A tyrosine on a loop near the end of the target chain marks one edge of this binding site. The rest spans a helix, neighboring strands and loops rich in acidic residues. The target is a DUF177 domain-containing protein from Campylobacter, possibly just one domain of it, and the binder is a helical minibinder of 94 residues.

Target sequence: MKIAFAKVANKNIDFELKDKNLNFSGILKRLDPKLVECLGKMKGEISYICDRCGCEMTLPVDQDVKLILSEGIYVDKENELSDTMEFFDGDIDLNEVFKSELEAFKSDYFYCENCRNL

Starting binder: DEEKRLVRRILKRQIKELAEFYDNYNSSLVSEYDLNEAAARFLQFIQKYPDEFDDFLRRGGPYYRLLVSIVYKGYSEYVDELKDFLIERGLIEQ

Computed backbone of the complex, before any changes:
């Protein structure tokens, strides 16, 4: 699902994407001529491999998403280290946002019950 | 292209996390074990994507300055290892 940056104007745009047992929904809100804020929630569950023992597990997901979508290069500020994604073709790719949010969540360590409290 | 955007997001997130762990260390909100685990995870990630990490840091900005401040505080053997890695790659001076 692609939405042009120019389409995010005075009214917020609602979105909802699903992948298996995982839902990503929220709004797109215009911040300034180059910036759109993605405010959402990623909720559900995923299949995962324990980072300690390698057993299969179900990992619950309940994440608030606050992401700045930039039309072009985003200049980070010392007192505001926001999570960001830069796009250069004039479109927001919400499928890529969803995939990126899931992969960023999975960049942490998660352990099964047997490994968690040893 | 898609991978580069993901790598940059993870770098920003992990540097910010390390900085928060060091800021909260004195208040006992974060244990030394948790700090070491975060530093080790970061070091493992940048060793997997060394060119992307170099490109990210060479752009300068607040993430570079934040990482430099962390490595000179020096409370962890993984932070010392991270400092050595940065020196070896010419990203900071000793």
């Amino acid at each position: 699902m692609k939405i042009a940056f120019a389409k995010v104007a005075n009214k917020n745009i609602d979105f909802e994407l699903k992948d298996k047992n995982l839902n990503f929904s929220g709004i797109l809100k215009r911040l300034d001529p180059k910036l759109v804020e993605c405010l959402g929630k990623m909720k559900g569950e995923i299949s995962y491999i324990c980072d300690r023992c390698g057993c299969e597990m179900t990992l619950p997901v309940d994440q608030d998403v606050k992401l700045i979508l930039s039309e072009g290069i985003y200049v980070d500020k010392e007192n505001e280290l926001s999570d960001t994604m830069e796009f250069f073709d004039g479109d927001i790719d919400l499928n890529e946002v969803f995939k990126s949010e899931l992969e960023a969540f999975k960049s942490d360590y998660f352990y099964c019950e047997n490994c968690r409290n040893l | 292209d898609e991978e580069k955007r993901l790598v940059r997001r993870i770098l920003k997130r992990q540097i910010k996390e390390l900085a928060e762990f060091y800021d909260n260390y004195n208040s006992s909100l974060v244990s030394e074990y948790d700090l070491n685990e975060a530093a080790a995870r970061f070091l493992q990630f940048i060793q997997k994507y060394p060119d992307e990490f170099d490109d990210f840091l060479r752009r300068g900005g607040p993430y570079y300055r934040l990482l430099v401040s962390i490595v000179y505080k020096g409370y962890s053997e993984y932070v010392d290892e991270l400092k050595d890695f940065l020196i070896e790659r010419g990203l900071i001076e000793q």

All structures and binding outcomes here are computed predictions, not measurements. Every change is made in the binder, and each mutant is compared with the baseline, the best design up to that point.

## Positions 6, 38 and 41

What happens with L6M, A38K and R41K? L6 in helix 1 rests on target S100 and E103. In helix 2, A38 has no steady partner, while R41 lies against target Y109 and forms a salt bridge with D108.

The combination is predicted to improve binding and becomes the baseline. M6 keeps the same partners, K38 takes over the bridge to target D108, and K41 pairs with target D51. Two positive side chains now meet two acids, which may explain the gain.

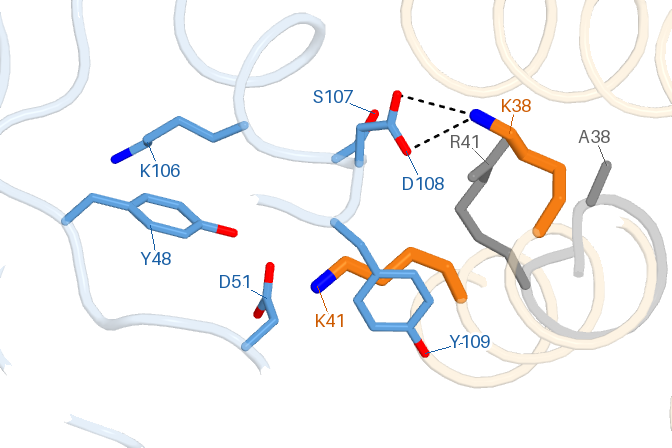
R41K and A38K near target D51, D108 and Y109, with old side chains gray, new ones orange and target residues blue. The close-ups each come from a single predicted structure, whose polar contacts are dashed; the text counts only contacts that most of the models share.

## Positions 9 and 37

How do R9K and E37V fare? R9 lies on target L67 and M85, bridges D83 and E101, and hydrogen bonds to S100 and the V97 backbone. E37 touches target Y109 and hydrogen bonds to Y111.

The calculation favors this mutant, so both changes stay. K9 retains both salt bridges without those hydrogen bonds, and V37 sits on target Y109. Valine plausibly suits an aromatic ring better and removes a negative charge near an acidic loop.

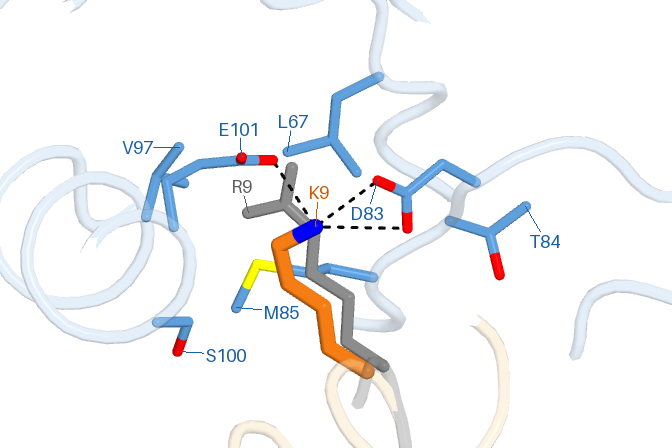
R9K beside target L67, D83, M85 and E101.

## Positions 2, 12, 13 and 34

What follows from E2S, K12Q, R13I and D34L? E2 sits by the like-charged target E96, and K12 pairs with target D76 and hydrogen bonds to T84. R13 bridges target D83 and E101 over A104, while D34 touches target Y109 and hydrogen bonds to Y111.

This is a poorer predicted binder and is dropped. Q12 still bonds to target T84, but S2 and I13 only graze the surface and L34 loses contact. The missing salt bridges likely outweigh any relief of repulsion.

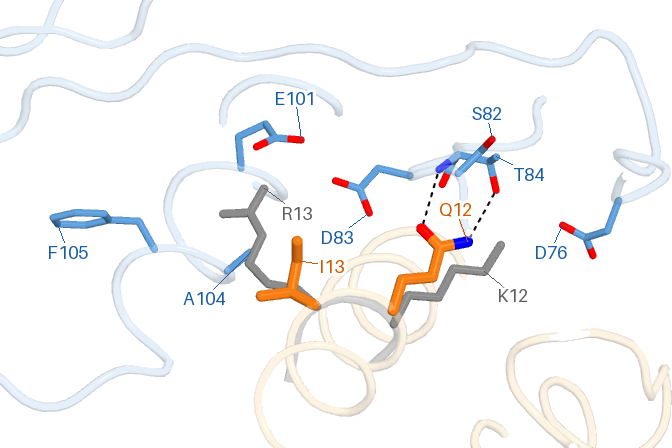
K12Q and R13I near target D76, D83, T84 and E101.

## Positions 13, 14, 62 and 66

What about R13L, Q14N, P62Y and L66Y? R13 holds its two target acids, and Q14 touches target S107. In helix 4, P62 lies against target D76, E78 and L81, and L66 just brushes L81.

The calculation strongly disfavors the set, and the baseline stands. No reliable binding pose emerges, so the cause cannot be read from contacts, although leucine could not replace the salt bridges of R13.

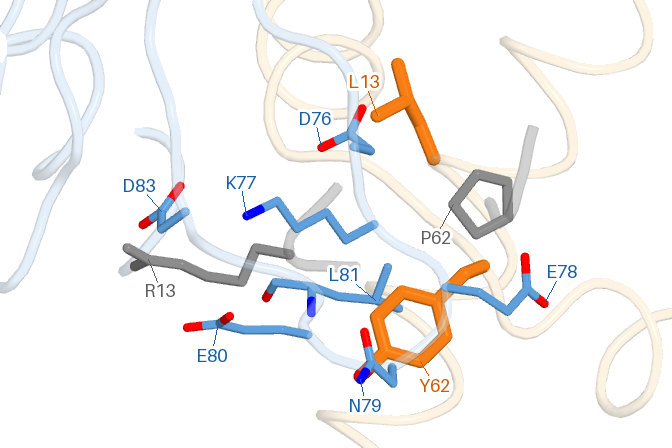
P62Y and R13L, laid onto the baseline pose, near target D76, E78, L81 and D83.

## Positions 10, 14 and 33

How does the design respond to I10M, Q14Y and Y33F? I10 rests on target E103 and A104, Q14 on S107, and Y33 on R52.

These changes are predicted to impair binding and are not kept. All three retain their partners, and F33 adds target Y111. However, binder K9 loses its bridge to target D83, and binder K38 its bridge to D108. The larger side chains in helix 1 may shift the fit.

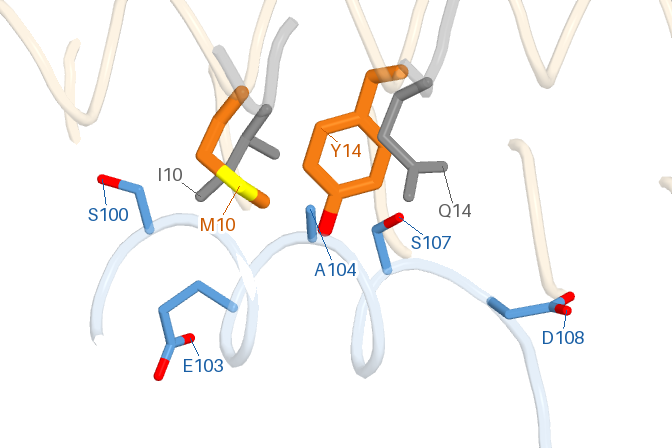
I10M and Q14Y against target E103, A104 and S107.

## Positions 12 and 38

What do K12L and K38L do together? K12 engages target D76 and T84, while K38 bridges target D108 and lies against Y109.

The result is a far poorer predicted binder, and it is discarded. The binder docks differently, with L12 on target E103 and A104 and L38 on I73. The two lysines may help orient it on this acidic surface.

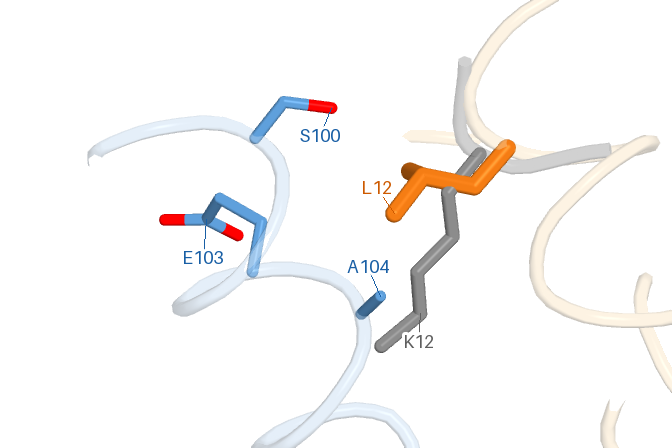
K12L near target S100, E103 and A104, with the old binder laid onto the new pose.

## Positions 17, 21 and 37

Where do E17H, F21Q and V37M lead? E17 sits near the like-charged target D108, and both F21 and V37 touch target Y109.

Predicted binding is about the same, so the baseline is retained. H17 removes the repulsion and M37 adds a backbone hydrogen bond to target Y109, but Q21 loses contact and binder R13 lets go of target D83. Gains and losses may cancel.

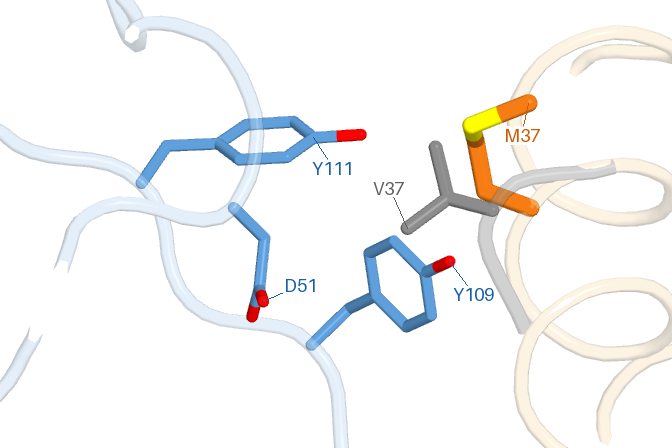
V37M beside target D51, Y109 and Y111.

## Positions 10, 12, 21 and 34

What is the effect of I10N, K12Q, F21Y and D34M? I10 covers target E103 and A104, and K12 reaches D76 and T84. F21 and D34 meet target Y109, with D34 also bonding to Y111.

The set is predicted to impair binding greatly and is rejected. The mutant has no dependable pose. A polar asparagine over target A104 could be costly, but any of the four changes might contribute.

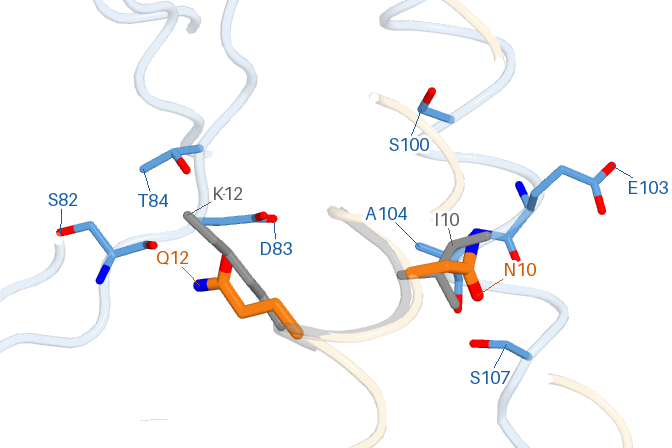
K12Q and I10N, laid onto the baseline pose, near target T84, E103 and A104.

## Positions 13 and 38

How does R13W work out alongside K38L? R13 bridges target D83 and E101, and K38 bridges target D108.

This pair is heavily disfavored by the calculation and goes no further. The binder cannot be placed with confidence. Neither new side chain can form a salt bridge, so the likely problem is lost charge pairing on both helices, perhaps compounded by tryptophan's bulk.

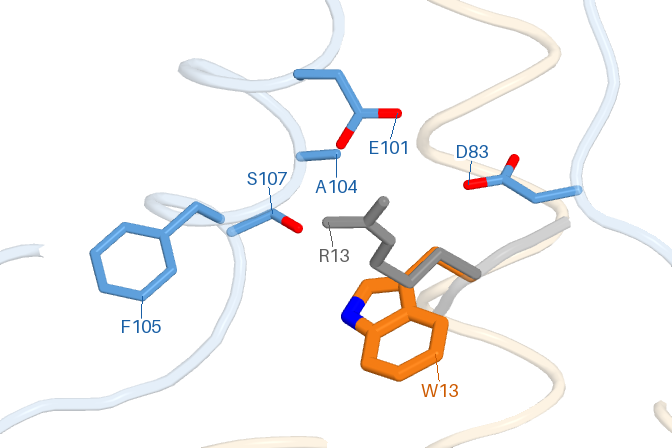
R13W, laid onto the baseline pose, near target D83, E101 and A104.

## Positions 5, 13, 21 and 33

What comes of R5L, R13Y, F21Y and Y33E? R5 lies along target E86 and F87 and bridges E96. R13 pairs with target D83 and E101, F21 touches target Y109, and Y33 touches target R52.

The calculation disfavors this mutant, leaving the baseline in place. L5 keeps only target F87, and Y13 only A104. Y21 makes glancing contact, and E33 forms no steady pair with target R52. Removing both arginines probably costs more than the remaining packing supplies.

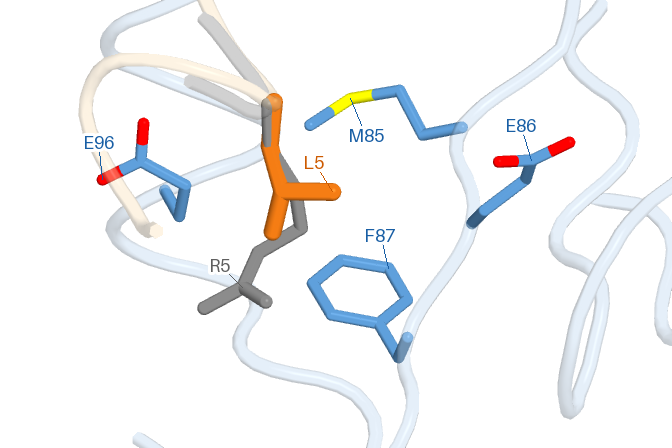
R5L near target M85, E86, F87 and E96.

## Positions 16 and 33

What happens with K16L and Y33W? K16 lies against target L81 and hydrogen bonds to its backbone, while Y33 rests on target R52.

Together they are predicted to impair binding, and neither is kept. L16 still touches target L81, but its side chain cannot donate a hydrogen bond. W33 trades target R52 for a bond to Y111, and binder R59 loses its bond to the target Y74 backbone. The loops may be less well secured.

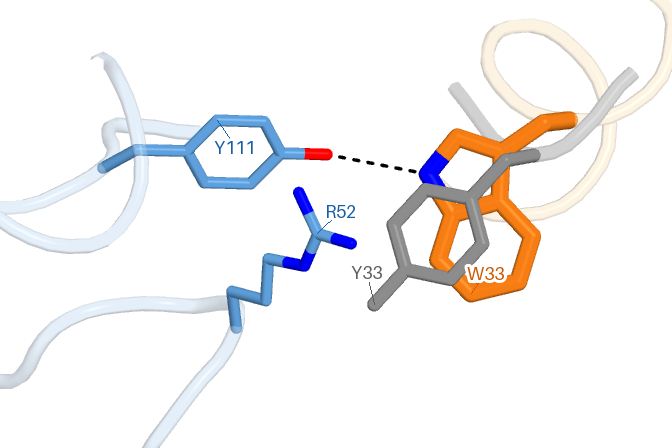
Y33W near target R52 and Y111.

## Positions 21, 33 and 41

How do F21Y, Y33L and K41R compare with the baseline? F21 touches target Y109, and Y33 touches target R52. K41 bridges target D51 and hydrogen bonds to Y48 and the backbones of K106 and D108.

They make a poorer predicted binder and are set aside. R41 keeps target D51 and makes extensive loop contacts, though it loses Y48. Y21 and L33 disengage, and binder D34 loses target Y109 and Y111. A weaker hold on these tyrosines may be responsible.

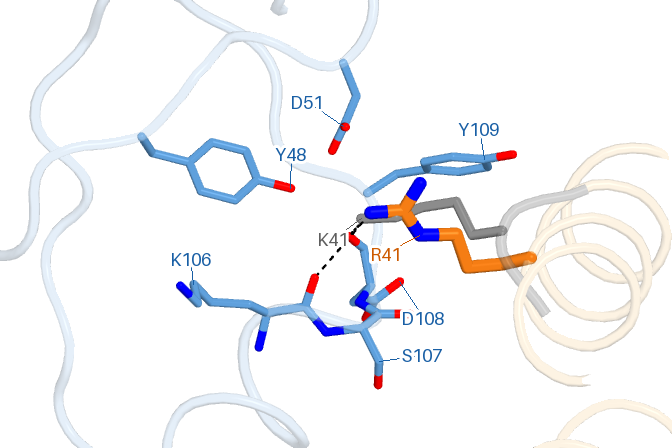
K41R among target Y48, D51, D108 and Y109.

## Positions 9, 10, 37 and 62

What do K9Y, I10V, V37L and P62N bring? K9 bridges target D83 and E101 while lying on L67, M85 and S100. I10 covers target E103 and A104, V37 touches Y109, and P62 meets D76, E78 and L81.

The calculation favors this mutant, which becomes the baseline. Y9 retains the packing, adds target A104 and hydrogen bonds to E101, while binder K16 picks up target D83. V10 and L37 keep their partners, and N62 bonds to the backbones of target K77 and E80. The ring may suit this partly nonpolar patch, and asparagine offers donors that proline lacks, but their contributions cannot be separated.

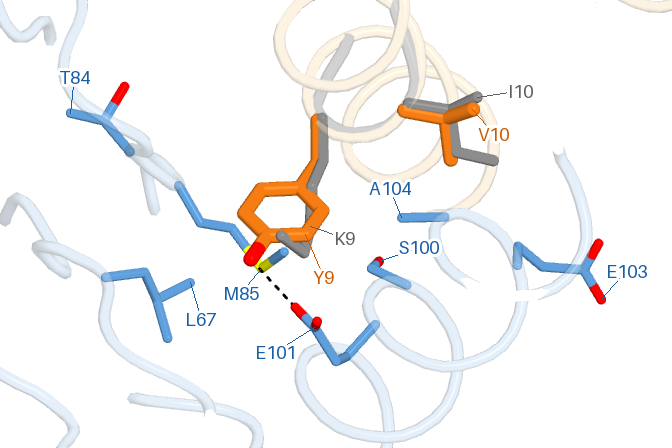
K9Y and I10V against target L67, M85, E101, E103 and A104.

## Positions 2, 12, 16 and 72

What follows from E2S, K12N, K16R and Y72E? E2 sits near the like-charged target D93 and E96. K12 now bonds only to target T84, K16 engages target L81 and D83, and Y72 has no steady contact.

This is a better predicted binder, and all four changes carry forward. S2 touches target E96 without repulsion, and R16 keeps the L81 backbone bond and D83 bridge. N12 and E72 have no steady partners, while binder N62 gains target D76. Reduced repulsion may help, although E2S also appeared in a disfavored mutant. Lysine at 12 is evidently dispensable here.

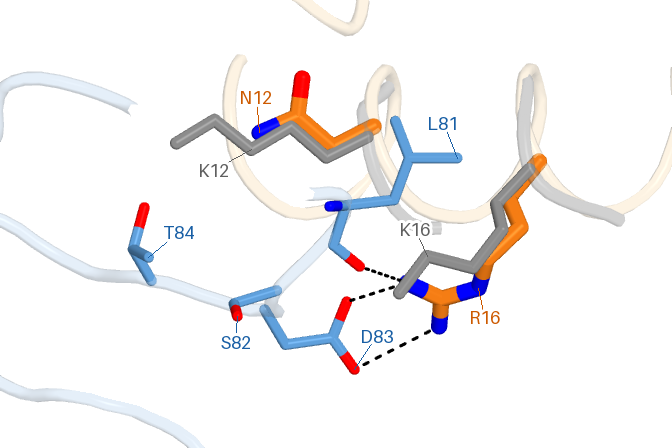
K16R and K12N near target L81, D83 and T84.

## Positions 21 and 63

What is the effect of F21Y with Y63Q? F21 touches target Y109. Y63 rests on target L81 and hydrogen bonds to the backbones of L81 and S82.

The calculation shows no clear preference, so the baseline stays. Y21 and Q63 keep the packing, but both backbone bonds vanish, as does the bond from binder D34 to target Y111. These bonds seem to contribute little in this setting.

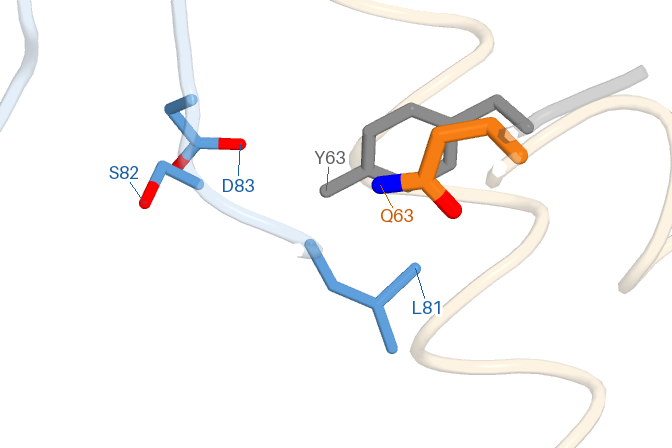
Y63Q beside target L81, S82 and D83.

## Positions 8, 13 and 64

How do R8T, R13V and Y64K fare? R8 and Y64 have no steady target partners, whereas R13 bridges target D83 and E101 over A104.

The mutant is predicted to impair binding and is not adopted. T8 and K64 remain out of contact, and V13 keeps only target A104. Binder R16 and D34 also lose contacts. As the only changed interface residue, R13 is the likeliest source of the loss.

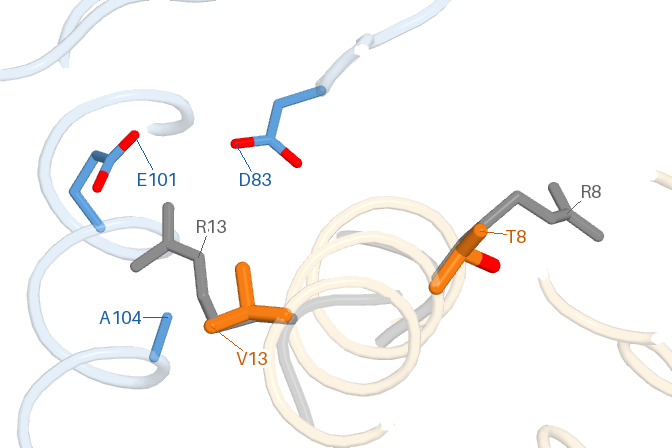
R13V and R8T, with target D83, E101 and A104.

## Positions 10, 17, 21 and 41

What about V10Y, E17A, F21K and K41L? V10 sits on target E103 and A104, E17 near D108, and F21 on Y109. K41 bonds to target Y48 and bridges D51.

The calculation strongly disfavors this mutant, and the baseline holds. No trustworthy pose is found. Tyrosine may crowd the target helix, and leucine cannot pair with target D51, but neither explanation is tested alone.

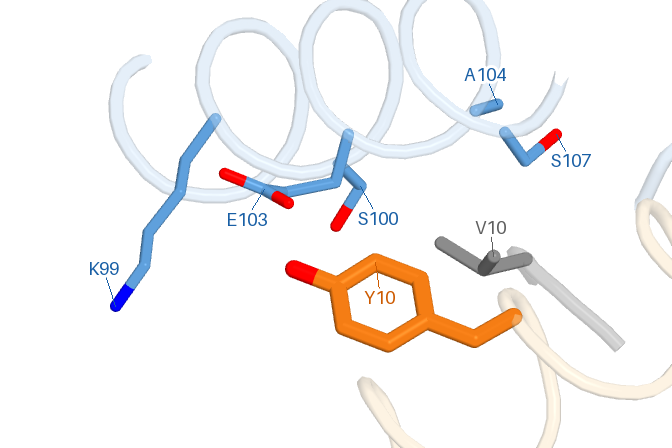
V10Y, laid onto the baseline pose, near target S100, E103, A104 and S107.

## The resulting design

The best design overall is the mutant that added E2S, K12N, K16R and Y72E. It also inherits L6M, R9Y, I10V, E37L, A38K, R41K and P62N. It is a far better predicted binder than the start, with a confidently modelled interface.

Final binder: DSEKRMVRYVLNRQIRELAEFYDNYNSSLVSEYDLNLKAAKFLQFIQKYPDEFDDFLRRGGNYYRLLVSIVEKGYSEYVDELKDFLIERGLIEQ

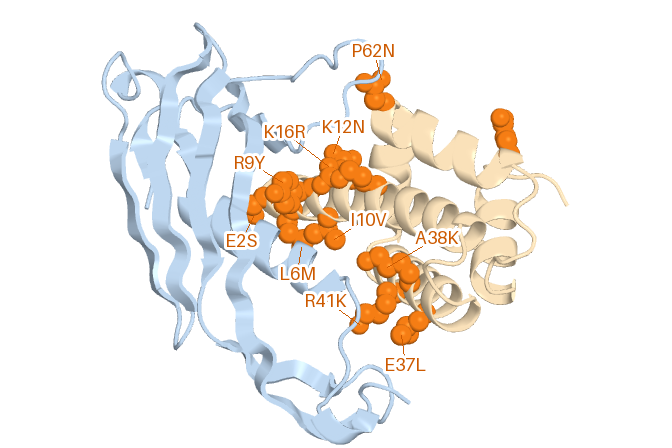
The whole final complex, with the target pale blue, the binder pale orange and side chains that differ from the start as orange spheres.

The predictions favor positive side chains facing the target's acids: binder R5 at E96, R13 at D83 and E101, R16 at D83, K38 at D108 and K41 at D51. Every mutant replacing R13 or K38 is disfavored, though always with other changes present.

Among these charges, the favored design places a tyrosine at binder position 9 over target L67 and M85, methionine at 6 and a compact nonpolar residue at 10 against the target helix, and leucine at 37 on target Y109 and Y111. Asparagine at binder position 62 supplies hydrogen bonds to the target loop backbone, while positions 21 and 63 appear more forgiving.

The predictions argue against swapping the salt-bridging residues at 5, 13, 16, 38 and 41 for hydrophobic ones, and against bulky or polar residues at 10. More tentatively, they favor keeping binder Y33 and D34 and avoiding an acid at position 2, opposite target E96.